# Reading a nanobody's interface with a nitroreductase

The target is a nitroreductase from Fretibacterium: MLEAMRRRRSIRKFEGRKVEDGDVTRLMDAGLVAPTGKNTLCTEFFAVTDKAKIERLAQCRDGMAASSLRTAPLAILVAGRHKDSDVWREDASAAAAFVLLEATEMGLGACWVQVFQRPCGSGTSEEAVRRILGIDPEFSILCAIAVGYPAEEKEPRNLETLDRSRAHRL

The starting binder is a 118-residue nanobody (VHH): QVQLVESGGGLVQAGGSLRLSCVVSGSDVTADNLGWYRQAPGKQRELVAAIFDDGYTRYVDSVKGRFTISKDNAKKTVYLQMNSLKPEDTADYFCNLWLEDDNDEEVWGQGTQVTVSS

Computed backbone of the complex, before any changes:
Amino acid sequence: MLEAMRRRRSIRKFEGRKVEDGDVTRLMDAGLVAPTGKNTLCTEFFAVTDKAKIERLAQCRDGMAASSLRTAPLAILVAGRHKDSDVWREDASAAAAFVLLEATEMGLGACWVQVFQRPCGSGTSEEAVRRILGIDPEFSILCAIAVGYPAEEKEPRNLETLDRSRAHRL
Amino acid sequence: QVQLVESGGGLVQAGGSLRLSCVVSGSDVTADNLGWYRQAPGKQRELVAAIFDDGYTRYVDSVKGRFTISKDNAKKTVYLQMNSLKPEDTADYFCNLWLEDDNDEEVWGQGTQVTVSS
């Protein structure tokens, strides 16, 4: 197993240190190289480093569900052109997973904040995110990935705890 | 096993005050993020106030300036001081703890009823 897959945990508290521009590019490239169904390339990525905008994004979900964005120096929005692909969510999910693994490989922490089909007050999280960032409505927004230097430690996954009954051999 | 037990609800006149308490038990969990939610009949559950491990607080707009969330880490208790109560504040109030794990697990109390009469 890739060591990053075992080490990856949802990190929700970050140091104030900025993510360097070269590291942002590396994370975006990880999303861009992810597979897409029928090679549609329907996925789109938006990197946000403006602290005021990220703080507003931390309120894009009801309750505390977006709290990881409160201290994040970087948010990466993972989106798709739903008109271009009937599997845009699958494609965006694969891309988001690649970003999470790349962040872990780089010594960064990351957390998936679901946006698509989530409420925010009387509206939706997608509407809130689009309003904050000015993202065109043609993009459906799957999630925001909070990224930064970890301000917490979590143990790697213990492979002894896997429920292997869910893995079938036929 | 983490458990949350709310108390302090009841009937109160408009303009009055109540203090809700939520005792956290069942592990040596330092609460990372704690909150109070409410649910009025026929409505969705909404966040009222949250307090984070660093003391940062968040409130829904309708209660800002009237409600105060606080916690006592030694007593493992989170409080909601509710002042200038309005009939619109009538609801079941629930304590919530957000577990900082990969599953985004939440623990809920059973709730305490607040009724504000005019």

Both chains are numbered sequentially, so nanobody positions do not follow an antibody numbering scheme. Nothing here has been measured; every structure and every outcome is computed.

The site is rich in positive charge. The target's R8, R9, S10, R12 and K13 lie in a loop, with K154 nearby, and the nanobody meets this region mostly through CDR3. Next to it, the target's loop residues G63 and M64 are flanked by the helical Q59, A65, S67 and R70, a surface covered largely by CDR2. Each mutant is compared with its parent, the best design up to that point.

## Around the target's R12 and R70

In CDR3, the nanobody's E100 rests against the target's R12, hydrogen-bonds to K154 through its own backbone, and sits near the like-charged E152. Should E100R be considered a gain-of-binding mutant? No, it is predicted to lose binding. The mutant has no reliable docked arrangement, so its contacts cannot be read. Arginine might relieve repulsion from E152, but it probably pays more for bringing positive charge toward R12 and K154.

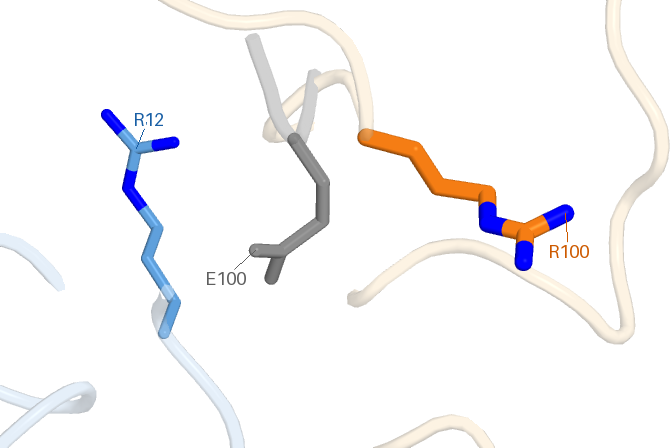
E100R beside the target's R12, with the old side chain in gray, the new one in orange and target residues in blue. Throughout, dashed lines are the polar contacts of just the one model drawn; the text counts only contacts that most of the models share.

In CDR2, the nanobody's D54 forms a salt bridge with the target's R70. Should we worry that D54E might wreck binding? Yes, binding is predicted to worsen, and the complex can no longer be placed with confidence. Glutamate keeps the charge and adds one methylene group, which suggests that the position of the carboxylate matters here.

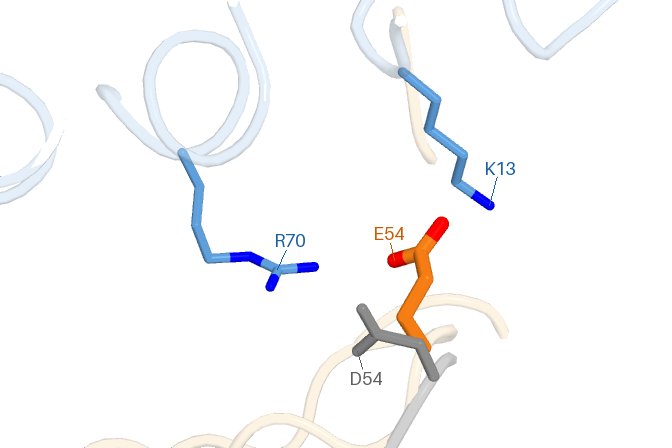
D54E laid onto the parent's pose, with the target's K13 and R70.

The nanobody's Y56 lies against that same R70. Would dropping Y56R from the panel mean missing a better binder? No, predicted binding declines. No dependable pose emerges, but the chemistry offers a likely reason: an aromatic ring is a good partner for an arginine, whereas another arginine brings a competing positive charge.

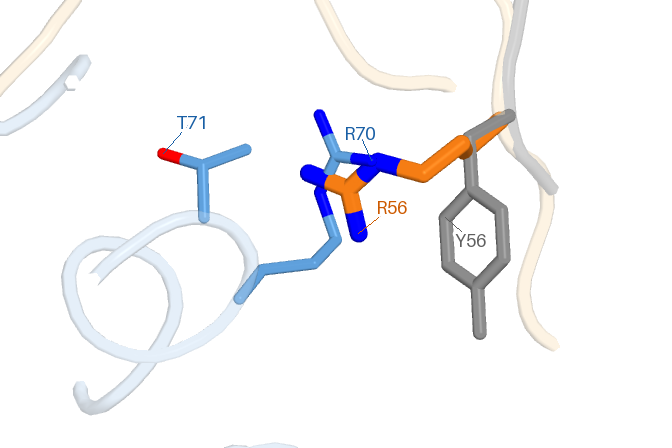
Y56R laid onto the parent's pose, near the target's R70 and T71.

## The M64 surface and the CDR3 loop

The nanobody's F52 spreads its ring across the target's M64, S67 and R70. What is the binding outcome of F52A? A predicted improvement, and this mutant becomes the parent. Alanine touches only M64, but the nanobody's Y56 and R58 now reach that methionine too, and R58 gains a hydrogen bond to the backbone of the target's R61. The backbone bond from the nanobody's E100 to K154 is lost. The ring may have been holding its neighbors away from the surface, so that a smaller residue lets CDR2 settle closer.

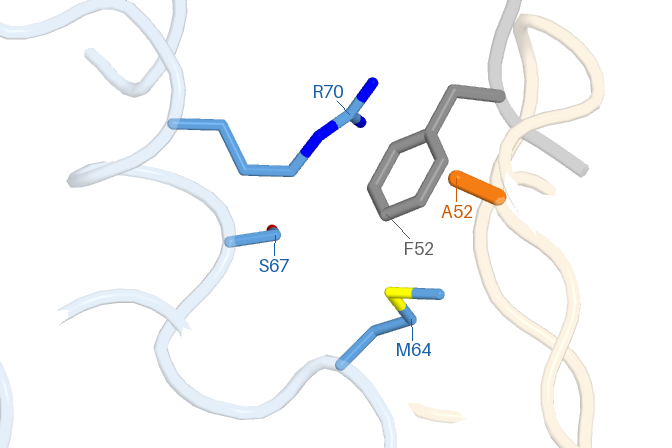
F52A with the target's M64, S67 and R70.

In this parent, the nanobody's Y56 hydrogen-bonds to the target's Q59 and leans on M64 and R70, while its D101 makes a backbone hydrogen bond to R12. How is binding affected by Y56S together with D101N? Very negatively, according to the prediction, and the docking becomes uncertain. Serine gives up the ring's broad surface, and asparagine removes a negative charge beside a basic loop. Either could be costly, and the pair does not tell us how to divide the loss.

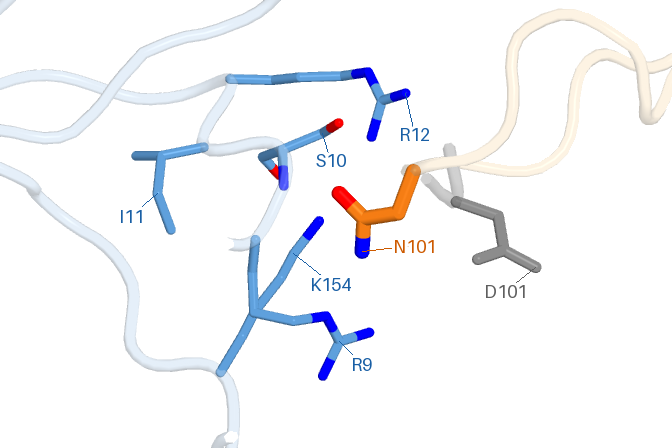
D101N laid onto the parent's pose, among the target's R9, S10, I11, R12 and K154.

The nanobody's E100 now touches the target's R12 and hydrogen-bonds to S67. Does E100Q count as a gain-of-binding mutant? Yes, it is predicted to gain binding, and we carry it forward. Q100 gives up those contacts and recovers the backbone hydrogen bond to K154. Elsewhere, the nanobody's N33 bonds to S67, and its W98 comes to rest on G63 and M64. Since glutamine does better than glutamate and arginine did worse, a neutral polar residue may best suit a spot with target charges of both signs nearby.

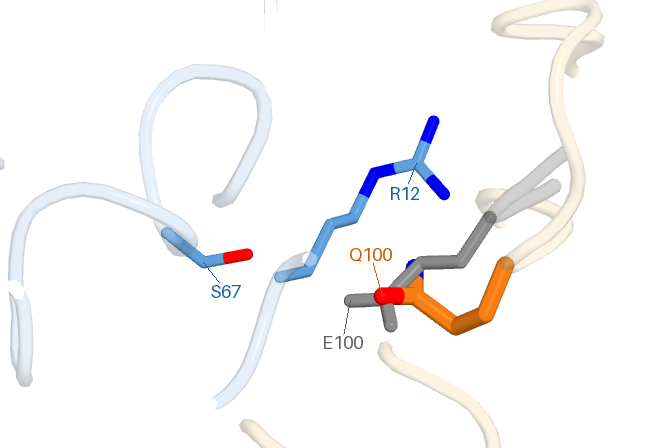
E100Q with the target's R12 and S67.

That leaves the large indole of the nanobody's W98 against the target's G63 and M64. Is there reason to fear that W98L will ruin binding? No, it is expected to enhance it, and the mutation joins the parent. Leucine sits on M64 and A65, and the nanobody's Q100 adds a backbone hydrogen bond to R12. A compact aliphatic side chain plausibly fits this nonpolar patch more easily, echoing the result at position 52.

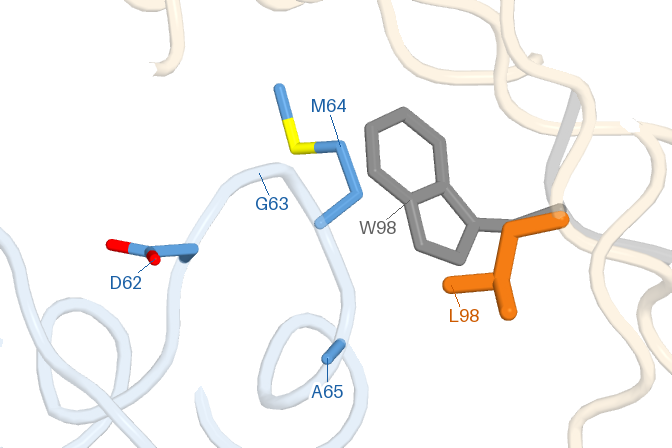
W98L beside the target's D62, G63, M64 and A65.

## CDR1 and the face of CDR2

The parent still pairs its D54 with the target's R70. If we left D54I off the panel, would we miss a better binder? No, predicted binding falls steeply. Isoleucine finds no lasting contact, and the interface rearranges. The nanobody's D53 leaves K13 to pair with R70, its Q100 meets R12, and its D101 makes a backbone bond to K154. The hydrogen bonds from the nanobody's N33 to S67 and from its Y56 to Q59 disappear. Taken with D54E, this suggests that the position needs both the charge and the short reach of aspartate.

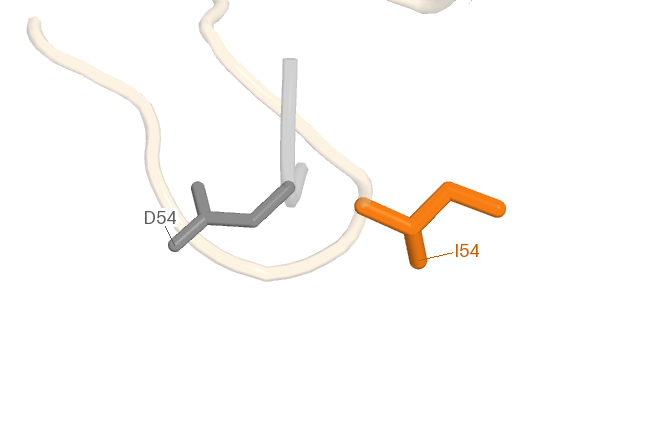
D54I, with the parent laid onto the mutant's pose and no target residue close enough to draw.

In CDR1, the nanobody's N33 touches the target's M64 and hydrogen-bonds to S67, while D54 in CDR2 holds R70. What is the binding outcome of combining N33L and D54L? A large predicted reduction, with no trustworthy pose. Neither leucine can reproduce the polar interaction it replaces. Losing D54 could be enough, given the isoleucine result, so we learn little about N33L by itself.

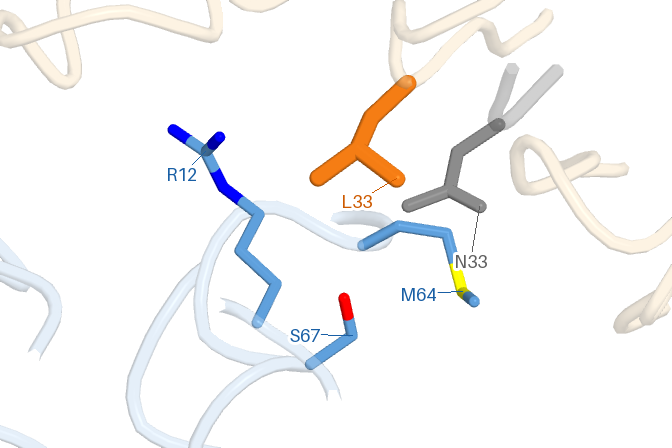
N33L with the target's R12, M64 and S67.

The nanobody's L34 has no persistent contact with the target. How does L34M affect binding? It doesn't, really, in the prediction, and the parent keeps its leucine. Methionine also stays clear of the target. Exchanging similar hydrophobic residues away from the contact surface probably changes little that the target encounters.

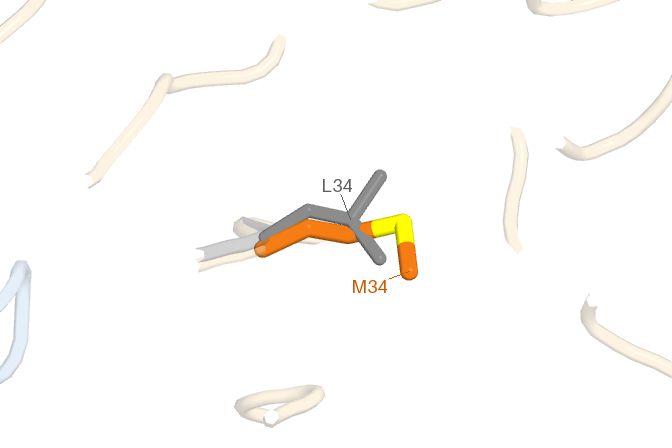
L34M, with no target residue near enough to be shown.

The nanobody's Y56 continues to bond to the target's Q59 and cover M64 and R70. Should we regard Y56K as a gain-of-binding mutant? No, the model has it losing binding. Lysine still touches R70, but places its positive charge close to the arginine's. The contacts with Q59 and M64 go, and the nanobody's R58 also slips off M64. As with Y56R, repulsion and the missing ring are both likely contributors.

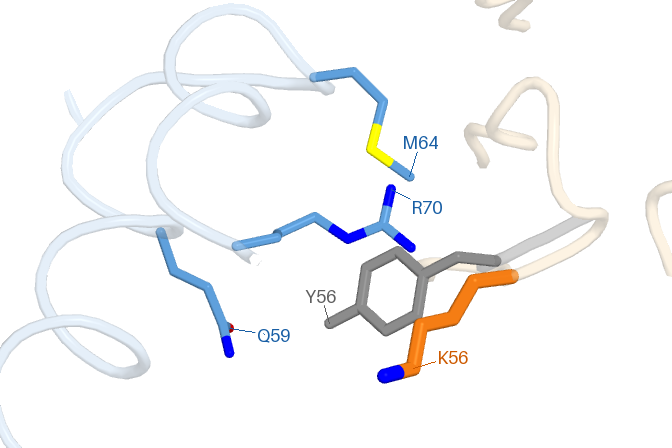
Y56K with the target's Q59, M64 and R70.

Alongside Y56 and its contacts with Q59, M64 and R70, the nanobody's R58 lies against the target's Q59 and M64 and hydrogen-bonds to the backbone of R61 and G63. Should we be worried about making Y56D and R58H together? Yes, binding is predicted to worsen sharply, and no convincing complex forms. Aspartate might seem a natural partner for R70, but it lacks the ring, and histidine is probably too short to reach the backbone as arginine does. We cannot separate their effects.

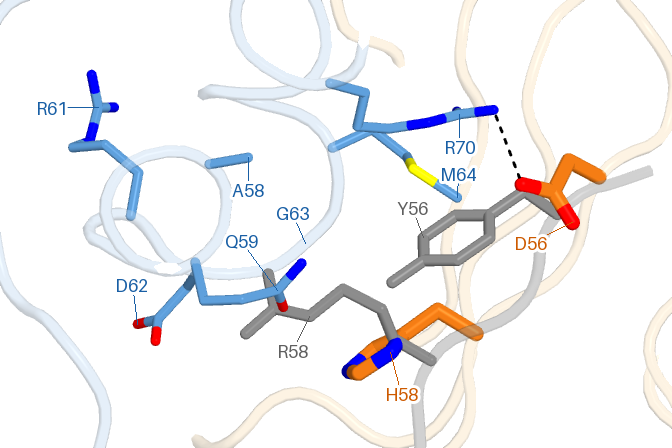
R58H and Y56D with the target's A58, Q59, R61, D62, G63, M64 and R70.

The nanobody's G55 sits between D54 and Y56 but makes no stable target contact itself. Would skipping G55D cost us a better binder? No, it is predicted to bind about the same, and it is not adopted. The aspartate finds no steady partner either. Even against a basic site, added negative charge seems to do little unless it reaches a positive group.

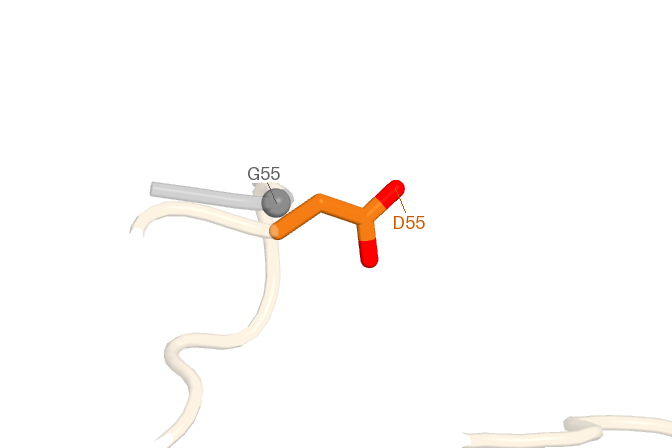
G55D, with no target residue within drawing distance.

## The basic loop and its partners

Neither the nanobody's D28 in CDR1 nor its N103 in CDR3 holds a steady contact with the target. What is the binding outcome of D28G with N103G? A predicted improvement, and both mutations pass into the parent. G28 remains out of contact, and G103 only grazes the target's R12. However, the nanobody's D101 gains a salt bridge with R9, and its Q100 now lies against R12 in place of bonding to it through the backbone. The bonds from the nanobody's N33 to S67 and from its Y56 to Q59 are lost. Glycine may let CDR3 bend toward the arginines, but neither mutation is tested alone, so the credit belongs to the pair.

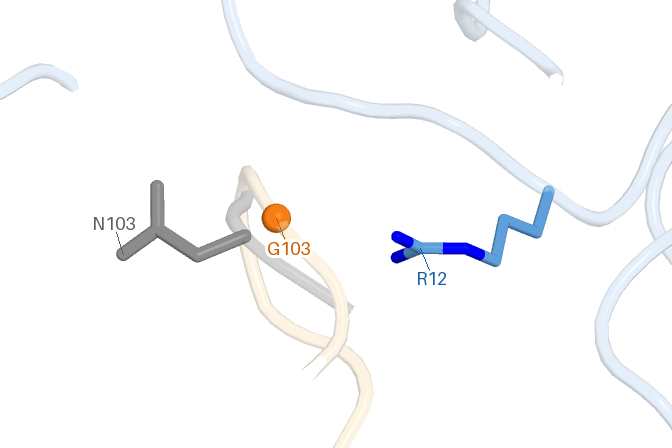
N103G beside the target's R12.

The nanobody's D101 now forms salt bridges with the target's R9 and R157, as well as its backbone hydrogen bond to R12. How is binding affected by D101W? Negatively, and by a wide predicted margin. Tryptophan loses those interactions and lies against the target's W112, while the nanobody's D102 picks up a hydrogen bond to S10. The aromatic contact apparently cannot replace a carboxylate among arginines. The earlier mutant containing D101N fits this reading, though it cannot confirm it.

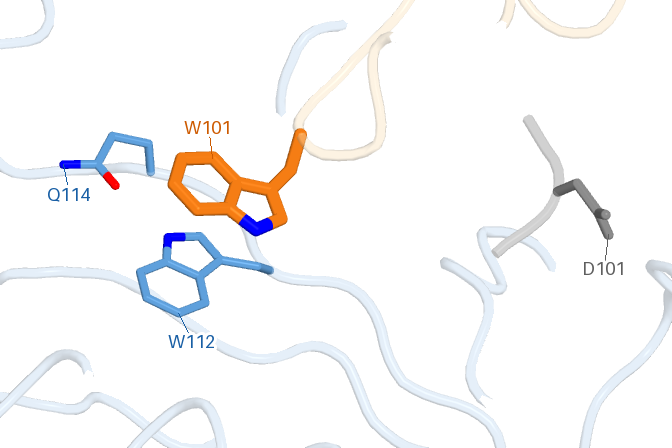
D101W with the target's W112 and Q114, the parent laid onto the mutant's pose.

Back in CDR2, the nanobody's A52 touches the target's M64. Is A52S a gain-of-binding mutant? No, the predicted effect is neutral, and alanine stays. Serine keeps the contact with M64. Since alanine and serine perform alike and alanine outdoes phenylalanine, small size appears to be what counts here.

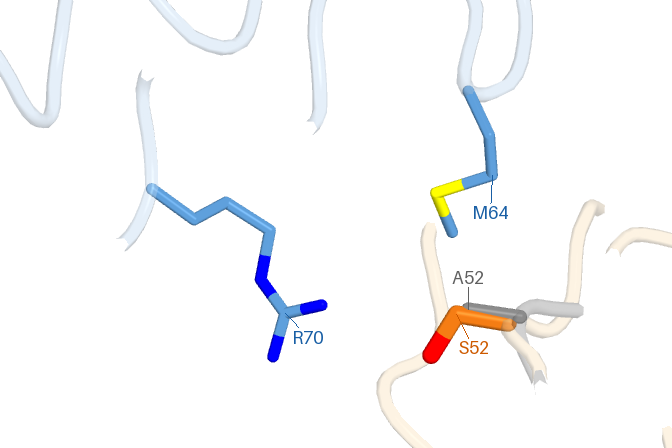
A52S with the target's M64 and R70.

The nanobody's D53 makes a salt bridge with the target's K13. Need we worry that D53E will spoil binding? No, it seems to leave predicted binding alone, and the parent is unchanged. Glutamate preserves the bridge, perhaps because the flexible lysine can adjust to a longer partner. The same exchange was unfavorable next door at position 54, so whether a mutation is conservative depends on where it sits.

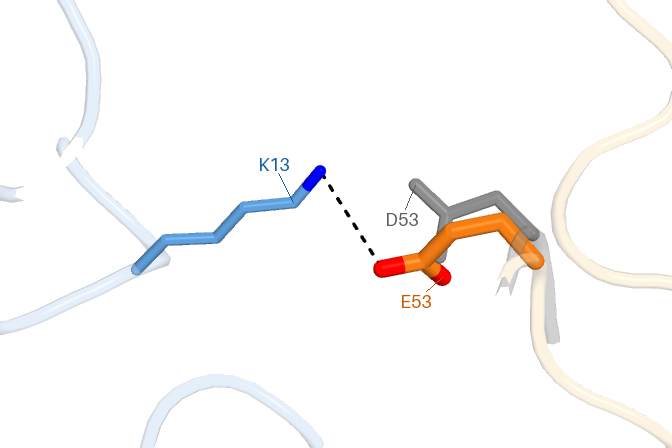
D53E with the target's K13.

## The whole interface

The best design carries D28G, F52A, W98L, E100Q and N103G. It is predicted to bind far better than the starting nanobody, although confidence in its modelled interface is only moderate.

Its sequence is: QVQLVESGGGLVQAGGSLRLSCVVSGSGVTADNLGWYRQAPGKQRELVAAIADDGYTRYVDSVKGRFTISKDNAKKTVYLQMNSLKPEDTADYFCNLLLQDDGDEEVWGQGTQVTVSS

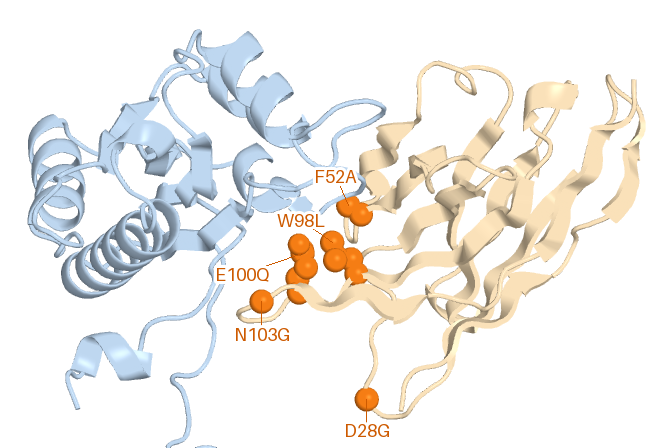
The final complex, with the target in pale blue, the nanobody in pale orange and the side chains that differ from the start as orange spheres.

What does this target want from a binder? The predictions favor well-placed acidic side chains against its basic residues. In CDR3, the nanobody's D101 pairs with R9 and R157, D102 with R8, R9 and R157, and D104 with R12, although only D101 among these is tested by mutation. In CDR2, position 54 favors aspartate against the target's R70, while position 53 accepts either acid against K13.

Around the target's M64, the predictions favor a close fit: a small residue at nanobody position 52, leucine at 98 and the tyrosine ring at 56. The nanobody's R58 reaches the target backbone and is worth retaining, though it is never changed alone. Neutral glutamine is preferred at 100, and the glycines at 28 and 103 are favored as a pair.

The changes to avoid, on these predictions, are positive charge at nanobody positions 56 and 100, bulky aromatic rings at 52 and 98, a longer acid at 54, and hydrophobic replacements for the aspartates at 54 and 101.